# A minibinder against a putative pre-16S rRNA nuclease

The target was the putative pre-16S rRNA nuclease from Omnitrophica bacterium.

Target sequence: MSAKSGRILALDVGTKRVGVAFSDPLGLSAQPGPTLARRPSAPFYERLASLIAEKEIETVVVGLPIGQEGQRSGISHEAVQALLLECRKRFPEVEWTTCDERYTSIEASEILLAAPKKRRAEKGLRDQIAAQLILERYLHERPPSKEQP

Starting binder sequence: SLDEIERRREREWQELYEQSLRQFQEAVVMLRTGFAEAVAEAKEPEDVERAARRLRLMLRRAGERFQADLEGIRERREQGQRYMRELRRRQ

The predicted pose of the binder on its target:
Amino acid sequence: MSAKSGRILALDVGTKRVGVAFSDPLGLSAQPGPTLARRPSAPFYERLASLIAEKEIETVVVGLPIGQEGQRSGISHEAVQALLLECRKRFPEVEWTTCDERYTSIEASEILLAAPKKRRAEKGLRDQIAAQLILERYLHERPPSKEQP
Amino acid sequence: SLDEIERRREREWQELYEQSLRQFQEAVVMLRTGFAEAVAEAKEPEDVERAARRLRLMLRRAGERFQADLEGIRERREQGQRYMRELRRRQ
Repeated sequence: MSAKSGRILALDVGTKRVGVAFSDPLGLSAQPGPTLARRPSAPFYERLASLIAEKEIETVVVGLPIGQEGQRSGISHEAVQALLLECRKRFPEVEWTTCDERYTSIEASEILLAAPKKRRAEKGLRDQIAAQLILERYLHERPPSKEQP
Repeated sequence: SLDEIERRREREWQELYEQSLRQFQEAVVMLRTGFAEAVAEAKEPEDVERAARRLRLMLRRAGERFQADLEGIRERREQGQRYMRELRRRQ
């Protein structure tokens, strides 16, 4: 795995914003990333392309809302699937996978409620926390790498 | 050289540890600050008790996350060290 660094990126897709997290170059821990505006779509995909190239991302994990239509005040399952379809077309070299976001979304809300009011008022903080939790779950649930440097 | 590669890997693992530690420390500061704020704004004893339970739970989760990071780093570092010893034996 000598040419791979910063390999996994996680996305928490919301109605207005997308939270991003990156794995470290060795794929062991989740690092916080930026929060991106989801609209307009063209700048979003341009920024996503830059992140993928800059970090040499090989895998993107997208949080997928599980449950009935619109049960949460977040983005619908269908909207996330549409985004995934477009991403696979634009970035065919990248592996696109999903992660059940139910627990990570709940945990992000709990963390935010525990934060000071000043931090809770920061736009994008919840999205950033959620993306990091999605990545942590993915990293801890996948099989350990059998191929080591 | 193998020595240079090994030094680079050790530095990378140290950097990952330090980053994980910083993330944990930042989480602790945030959670304690939020707790102090919630206590200052509490109107009933129930509010303090709720804030304390939340703090305790979130600190435990942050600690568990940090420990998982450390274990992953330790395991990968040990595997890399064994691999480097094997390479040196072949030379």

The structures and binding effects described here all came from prediction, and none was measured.

## Charged contacts and the target's A114–K117 stretch

The first mutant combined R65Y and G72S in binder helix 2. R65 had formed salt bridges with target E107 and E136, while G72 had grazed target L28. The predicted verdict was strongly detrimental, so the starting sequence remained the working design. No reliable binding pose emerged, and the effects of the two replacements could not be separated.

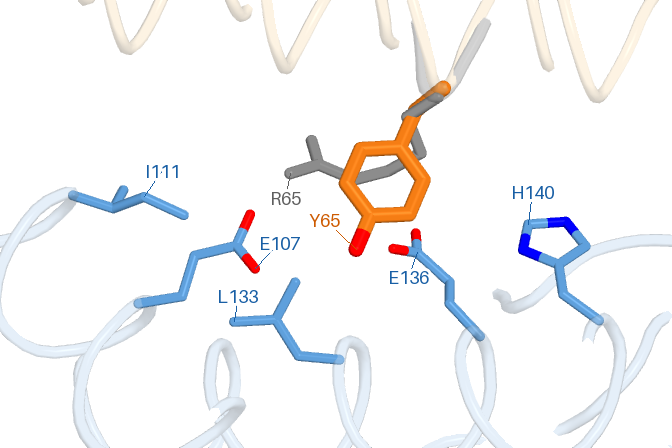
R65Y overlaid on the earlier pose, with the old side chain in gray, the new one in orange and target E107, L133 and E136 in blue. These views use one predicted model apiece and draw its polar contacts as dashes; only those that persist from model to model count as bonds in the text.

E37L replaced a helix 1 glutamate that had rested against target P116 and K117 and hydrogen-bonded to the K117 backbone. Much weaker binding was computed, and the binder could not be placed with confidence. Leucine cannot accept a hydrogen bond, so losing that backbone anchor was a likely cause.

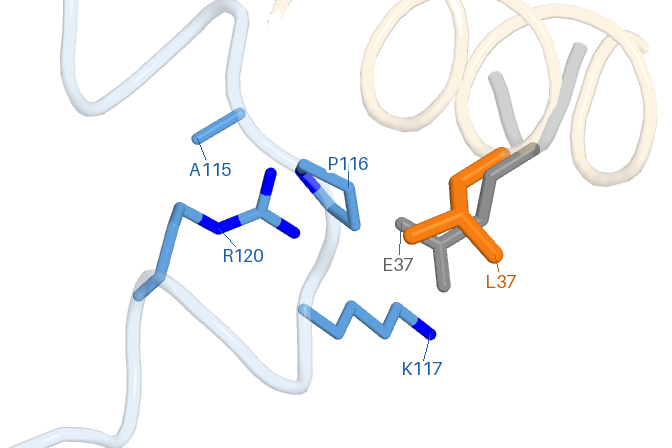
E37L overlaid on the earlier pose, beside target A115, P116, K117 and R120.

G34D and Y83Q changed two lightly engaged binder residues: G34 had brushed target A114, A115 and P116, and Y83 had brushed target Q148. With both introduced, the design became a far weaker binder in the prediction. It had no dependable pose. Aspartate may have been too large or too polar for that nonpolar stretch, though it was not tested alone.

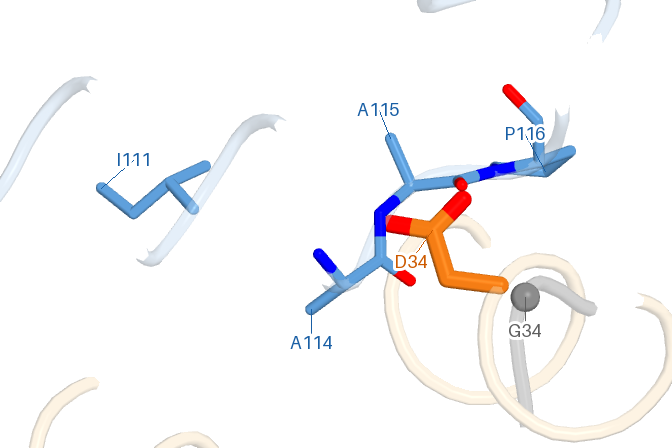
G34D overlaid on the earlier pose, facing target I111, A114, A115 and P116.

E41D and R65A altered the binder's salt bridges, from E41 to target K117 and from R65 to target E107 and E136. In silico, affinity was on par with the working design, which was retained. D41 still paired with the lysine, whereas A65 made no lasting contact. The R65 bridges therefore seemed dispensable, and their loss alone was unlikely to explain the first mutant.

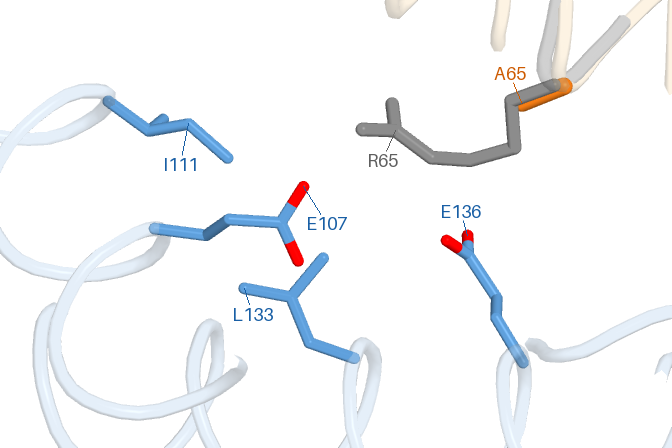
R65A opposite target E107, I111, L133 and E136.

## The target's L26–Q31 segment and its tail

The next mutant carried Q19H and R76I. Binder Q19 had hydrogen-bonded to target Q31, and R76 had bonded to the backbone of target L26 while lying against L28. The predicted effect on binding was a reduction. H19 only skimmed target S29 and Q31, and I76 kept just the L28 contact. Links from binder Q23 to target Q132 and from binder R65 to target E107 also disappeared, suggesting a cost spread over several polar contacts.

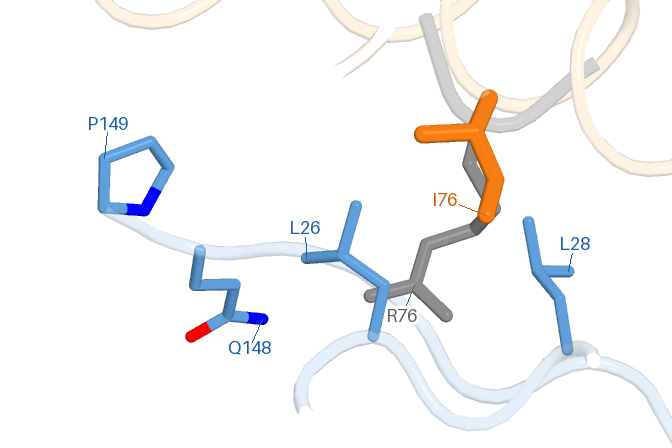
R76I near target L26, L28, Q148 and P149.

R76I was also paired with R9Y. Like R76 at target L26, binder R9 had hydrogen-bonded to the target backbone, in its case at P149. The prediction judged this pair detrimental and gave no trustworthy pose. The shared loss of R76 hinted that its hydrogen bond mattered, although a second replacement clouded both results.

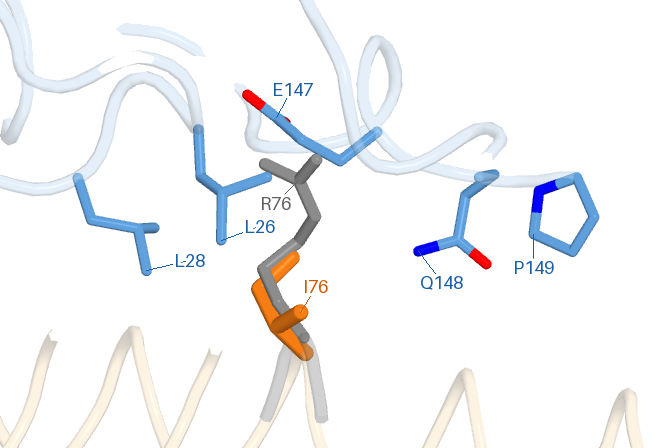
R76I with target L26, L28 and tail residues E147 to P149.

D69V and G80F both lay in helix 2. D69 had made only glancing contact with target L28, S29 and H140, and G80 had no steady partner. Much tighter binding was computed, and this mutant became the working design. V69 settled against target S29 and F80 against target P149, although binder Q23 lost its bond to target Q132. Removing a poorly paired charge and covering a proline with an aromatic ring could each have helped.

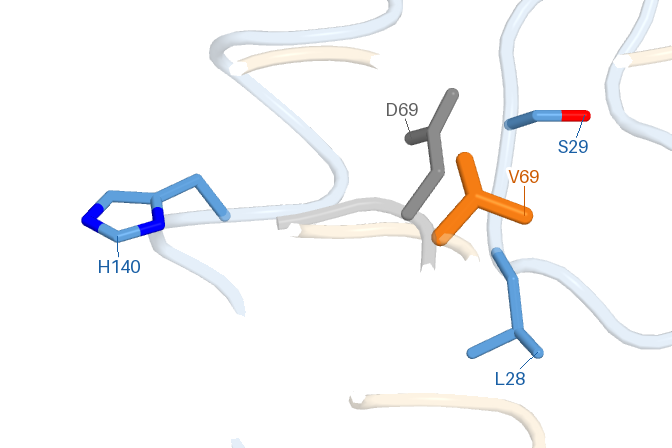
D69V beside target L28, S29 and H140.

## Along binder helix 1

E41G removed the side chain that had formed a salt bridge with target K117. The modelled binder became neither tighter nor weaker, and E41 was kept. Glycine made no stable contact, so the bridge apparently contributed little, as is common for charge pairs that compete with water.

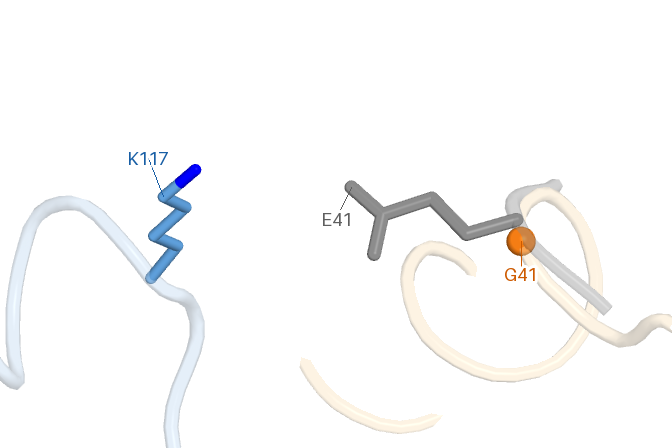
E41G opposite target K117.

L16I and L31F changed two binder leucines. L16 had sat against target D24, L26 and L28, while L31 had scarcely reached target A114. Predicted affinity improved over the working design, and both replacements were carried forward. I16 kept the same partners, and F31 packed against target I111 and A114. Elsewhere, binder Q23 gained hydrogen bonds to target A30 and Q132, binder M58 reached target A114, and binder Q19 lost its bond to target Q31. Fuller nonpolar packing by the ring was a plausible reason, but neither replacement was isolated.

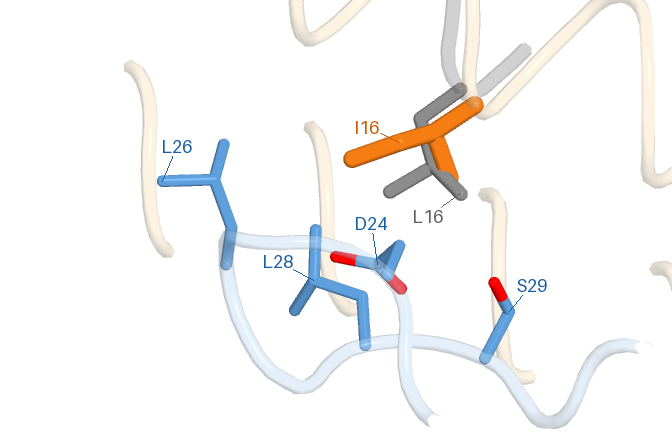
L16I against target D24, L26, L28 and S29.

E12L came with R61G in helix 2. E12 had lightly touched target L26, and R61 had formed a salt bridge with target E110. The computed effect was neutral, and neither was adopted. L12 lay against target P25 and L26, while G61 had no steady contact. New packing may have offset the lost bridge, or both may have mattered little.

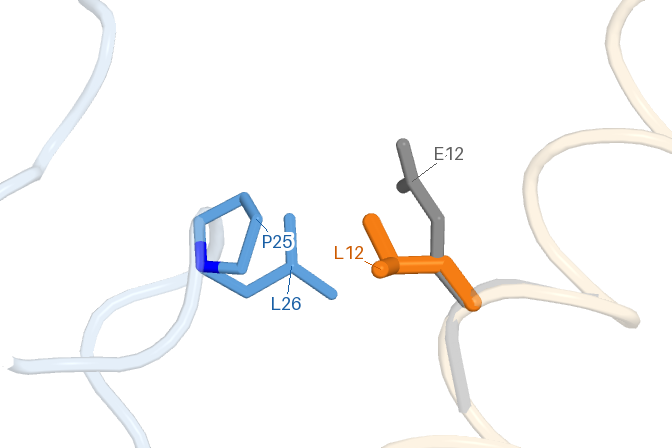
E12L beside target P25 and L26.

G34W put the largest side chain where glycine had just brushed target A114, A115 and P116. The prediction rated it strongly detrimental. W34 pressed against those residues and target R119, and some hydrogen bonds formed elsewhere, but binder M30 lost its packing on target A115 and R119, and binder Q23 its bond to target Q132. Together with the G34D mutant, this suggested that the helix needed a close approach here, with little room for a side chain.

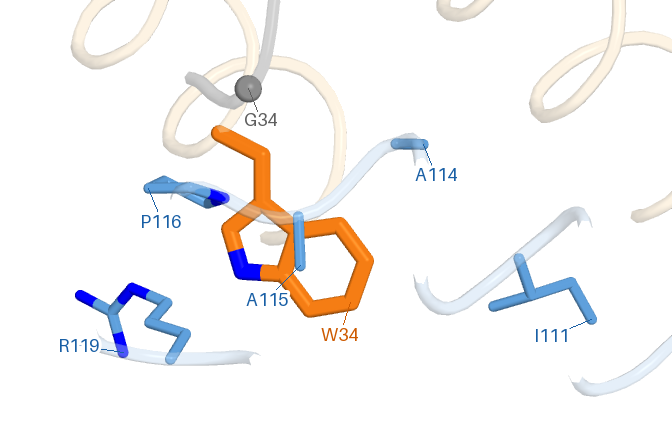
G34W among target I111, A114, A115, P116 and R119.

## Binder helix 2 opposite target E110–A114

R54F replaced an arginine that had leaned on target L113 and A114. Binding was computed to be far weaker. F54 met target A114, A115 and P116, and the whole binder sat in a different pose. The rigid ring perhaps could not fit where the flexible arginine had.

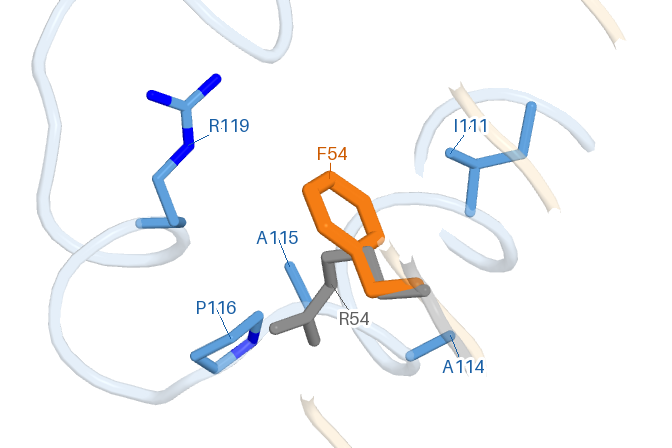
R54F near target A114, A115 and P116, with the earlier binder overlaid on the new pose.

R61P removed the binder arginine paired with target E110. With proline in place, the design became a weaker predicted binder. P61 had no lasting target contact, but neither had glycine in the neutral E12L and R61G mutant. Proline's disruption of the helix backbone was thus a likely cause, unless L12 had compensated in that earlier pair.

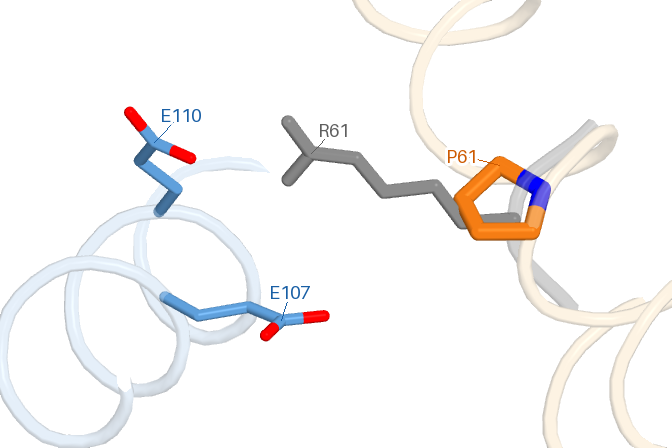
R61P opposite target E107 and E110.

## The target's leucine loop and I111–P116 patch

I16V was combined with E37W. Binder I16 had contacted target D24, L26 and L28, and E37 had rested on target P116 and bonded to the K117 backbone. In silico, affinity declined relative to the working design. V16 no longer reached target L28, and W37 only grazed target P116. Packing of binder M30 on target R119 and binder R76 on target L28 also lapsed. The result fitted a need for the E37 hydrogen bond, though the shorter valine may have contributed.

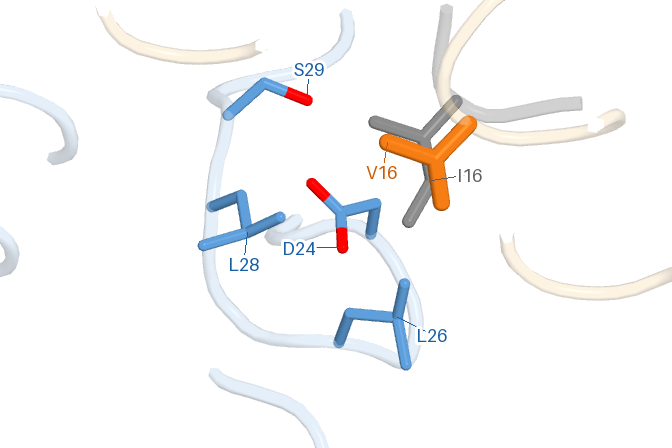
I16V beside target D24, L26, L28 and S29.

F31W and R76V came next. F31 had packed against target I111 and A114, while R76 had engaged the target L26 backbone and L28, close to the like charge of target R142. The predicted effect was a large reduction in binding. W31 added target A115, V76 hardly touched target L26, and the pose shifted. Despite new contacts elsewhere, binder R9 and Q23 lost their hydrogen bonds. Either the bulkier ring or the missing arginine anchor could have moved the binder.

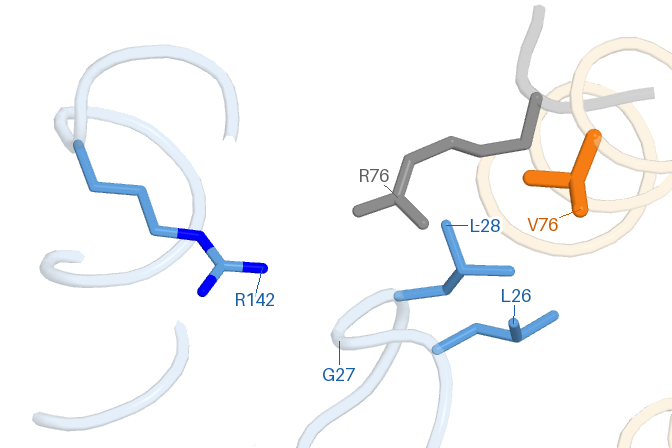
R76V near target L26, G27, L28 and R142.

G72R replaced a helix 2 glycine that had only skimmed target L28. The predicted verdict was beneficial, and R72 joined the working design. It hydrogen-bonded to the backbone of target L28 and packed against L28 and L139. Arginine probably suited the gap because its long stem could lie along the leucines while its tip reached the backbone. The serine in the first mutant had offered no such length.

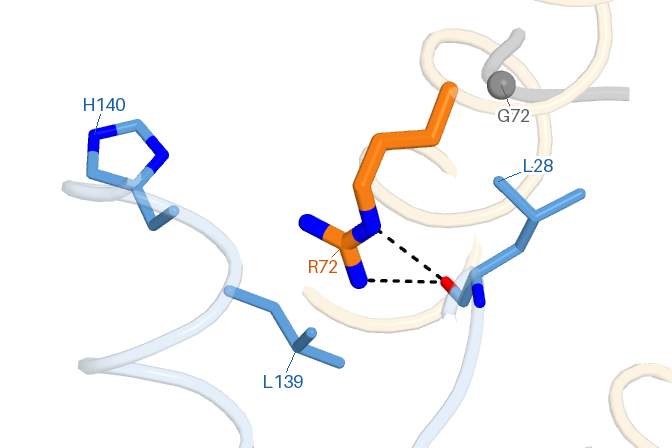
G72R with target L28, L139 and H140.

E12D shortened a binder glutamate that had marginal contact with target L26. Computed binding was essentially unaltered, so E12 stayed. D12 touched the leucine just as lightly, consistent with a tolerant position at the rim.

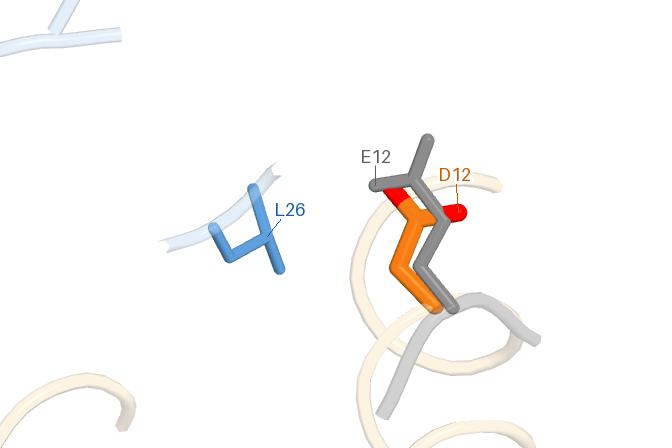
E12D beside target L26.

F31Y and M58L changed two binder residues that had both packed against target I111 and A114, with M58 also reaching target E110. With the pair introduced, the modelled binder was neither tighter nor weaker, and the working design stood. Y31 and L58 both kept the I111 and A114 contacts, suggesting that covering this patch mattered more than reaching E110.

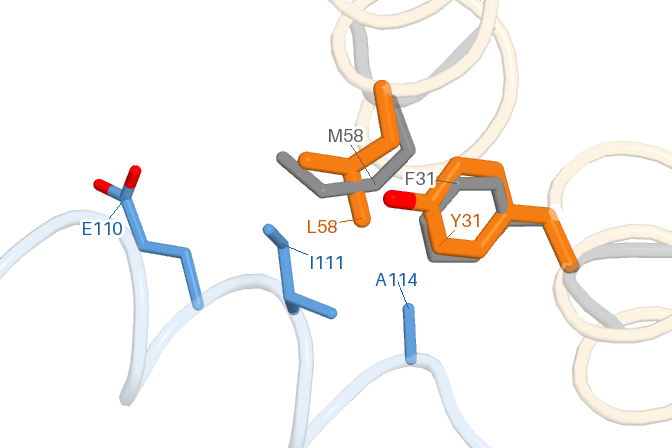
M58L and F31Y against target E110, I111 and A114.

## The whole interface

The best design carried L16I, L31F, D69V, G72R and G80F. It was predicted to bind far better than the starting sequence, with a confidently modelled interface.

Final binder sequence: SLDEIERRREREWQEIYEQSLRQFQEAVVMFRTGFAEAVAEAKEPEDVERAARRLRLMLRRAGERFQAVLERIRERREQFQRYMRELRRRQ

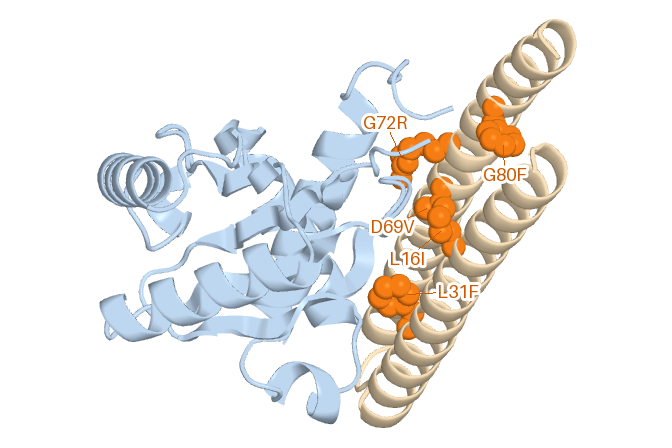
The final complex, with the target in pale blue, the binder in pale orange and the side chains that differ from the start as orange spheres.

The predictions favored nonpolar packing on two target patches, supported by hydrogen bonds to the target backbone. At the target's D24–S29 loop, they favored branched nonpolar side chains at binder positions 16 and 69 and arginines at 72 and 76, with an aromatic residue at 80 on target P149. Of these, only R72 was tested alone. Nearby, binder Q19 and Q23 supplied hydrogen bonds to target A30, Q31 and Q132.

At the target's I111–K117 patch, the predictions favored phenylalanine or tyrosine at binder position 31, methionine or leucine at 58, glycine at 34, glutamate at 37 and arginine at 54. Binder position 12 was tolerant, and the salt bridges from positions 41, 61 and 65 appeared less important than the backbone hydrogen bonds.

The predictions disfavored bulk at binder position 34, a nonpolar residue at 37, phenylalanine at 54 and proline at 61, as well as R65Y combined with G72S. Every mutant that gave up R76 was also predicted to bind more weakly, although each carried a second replacement.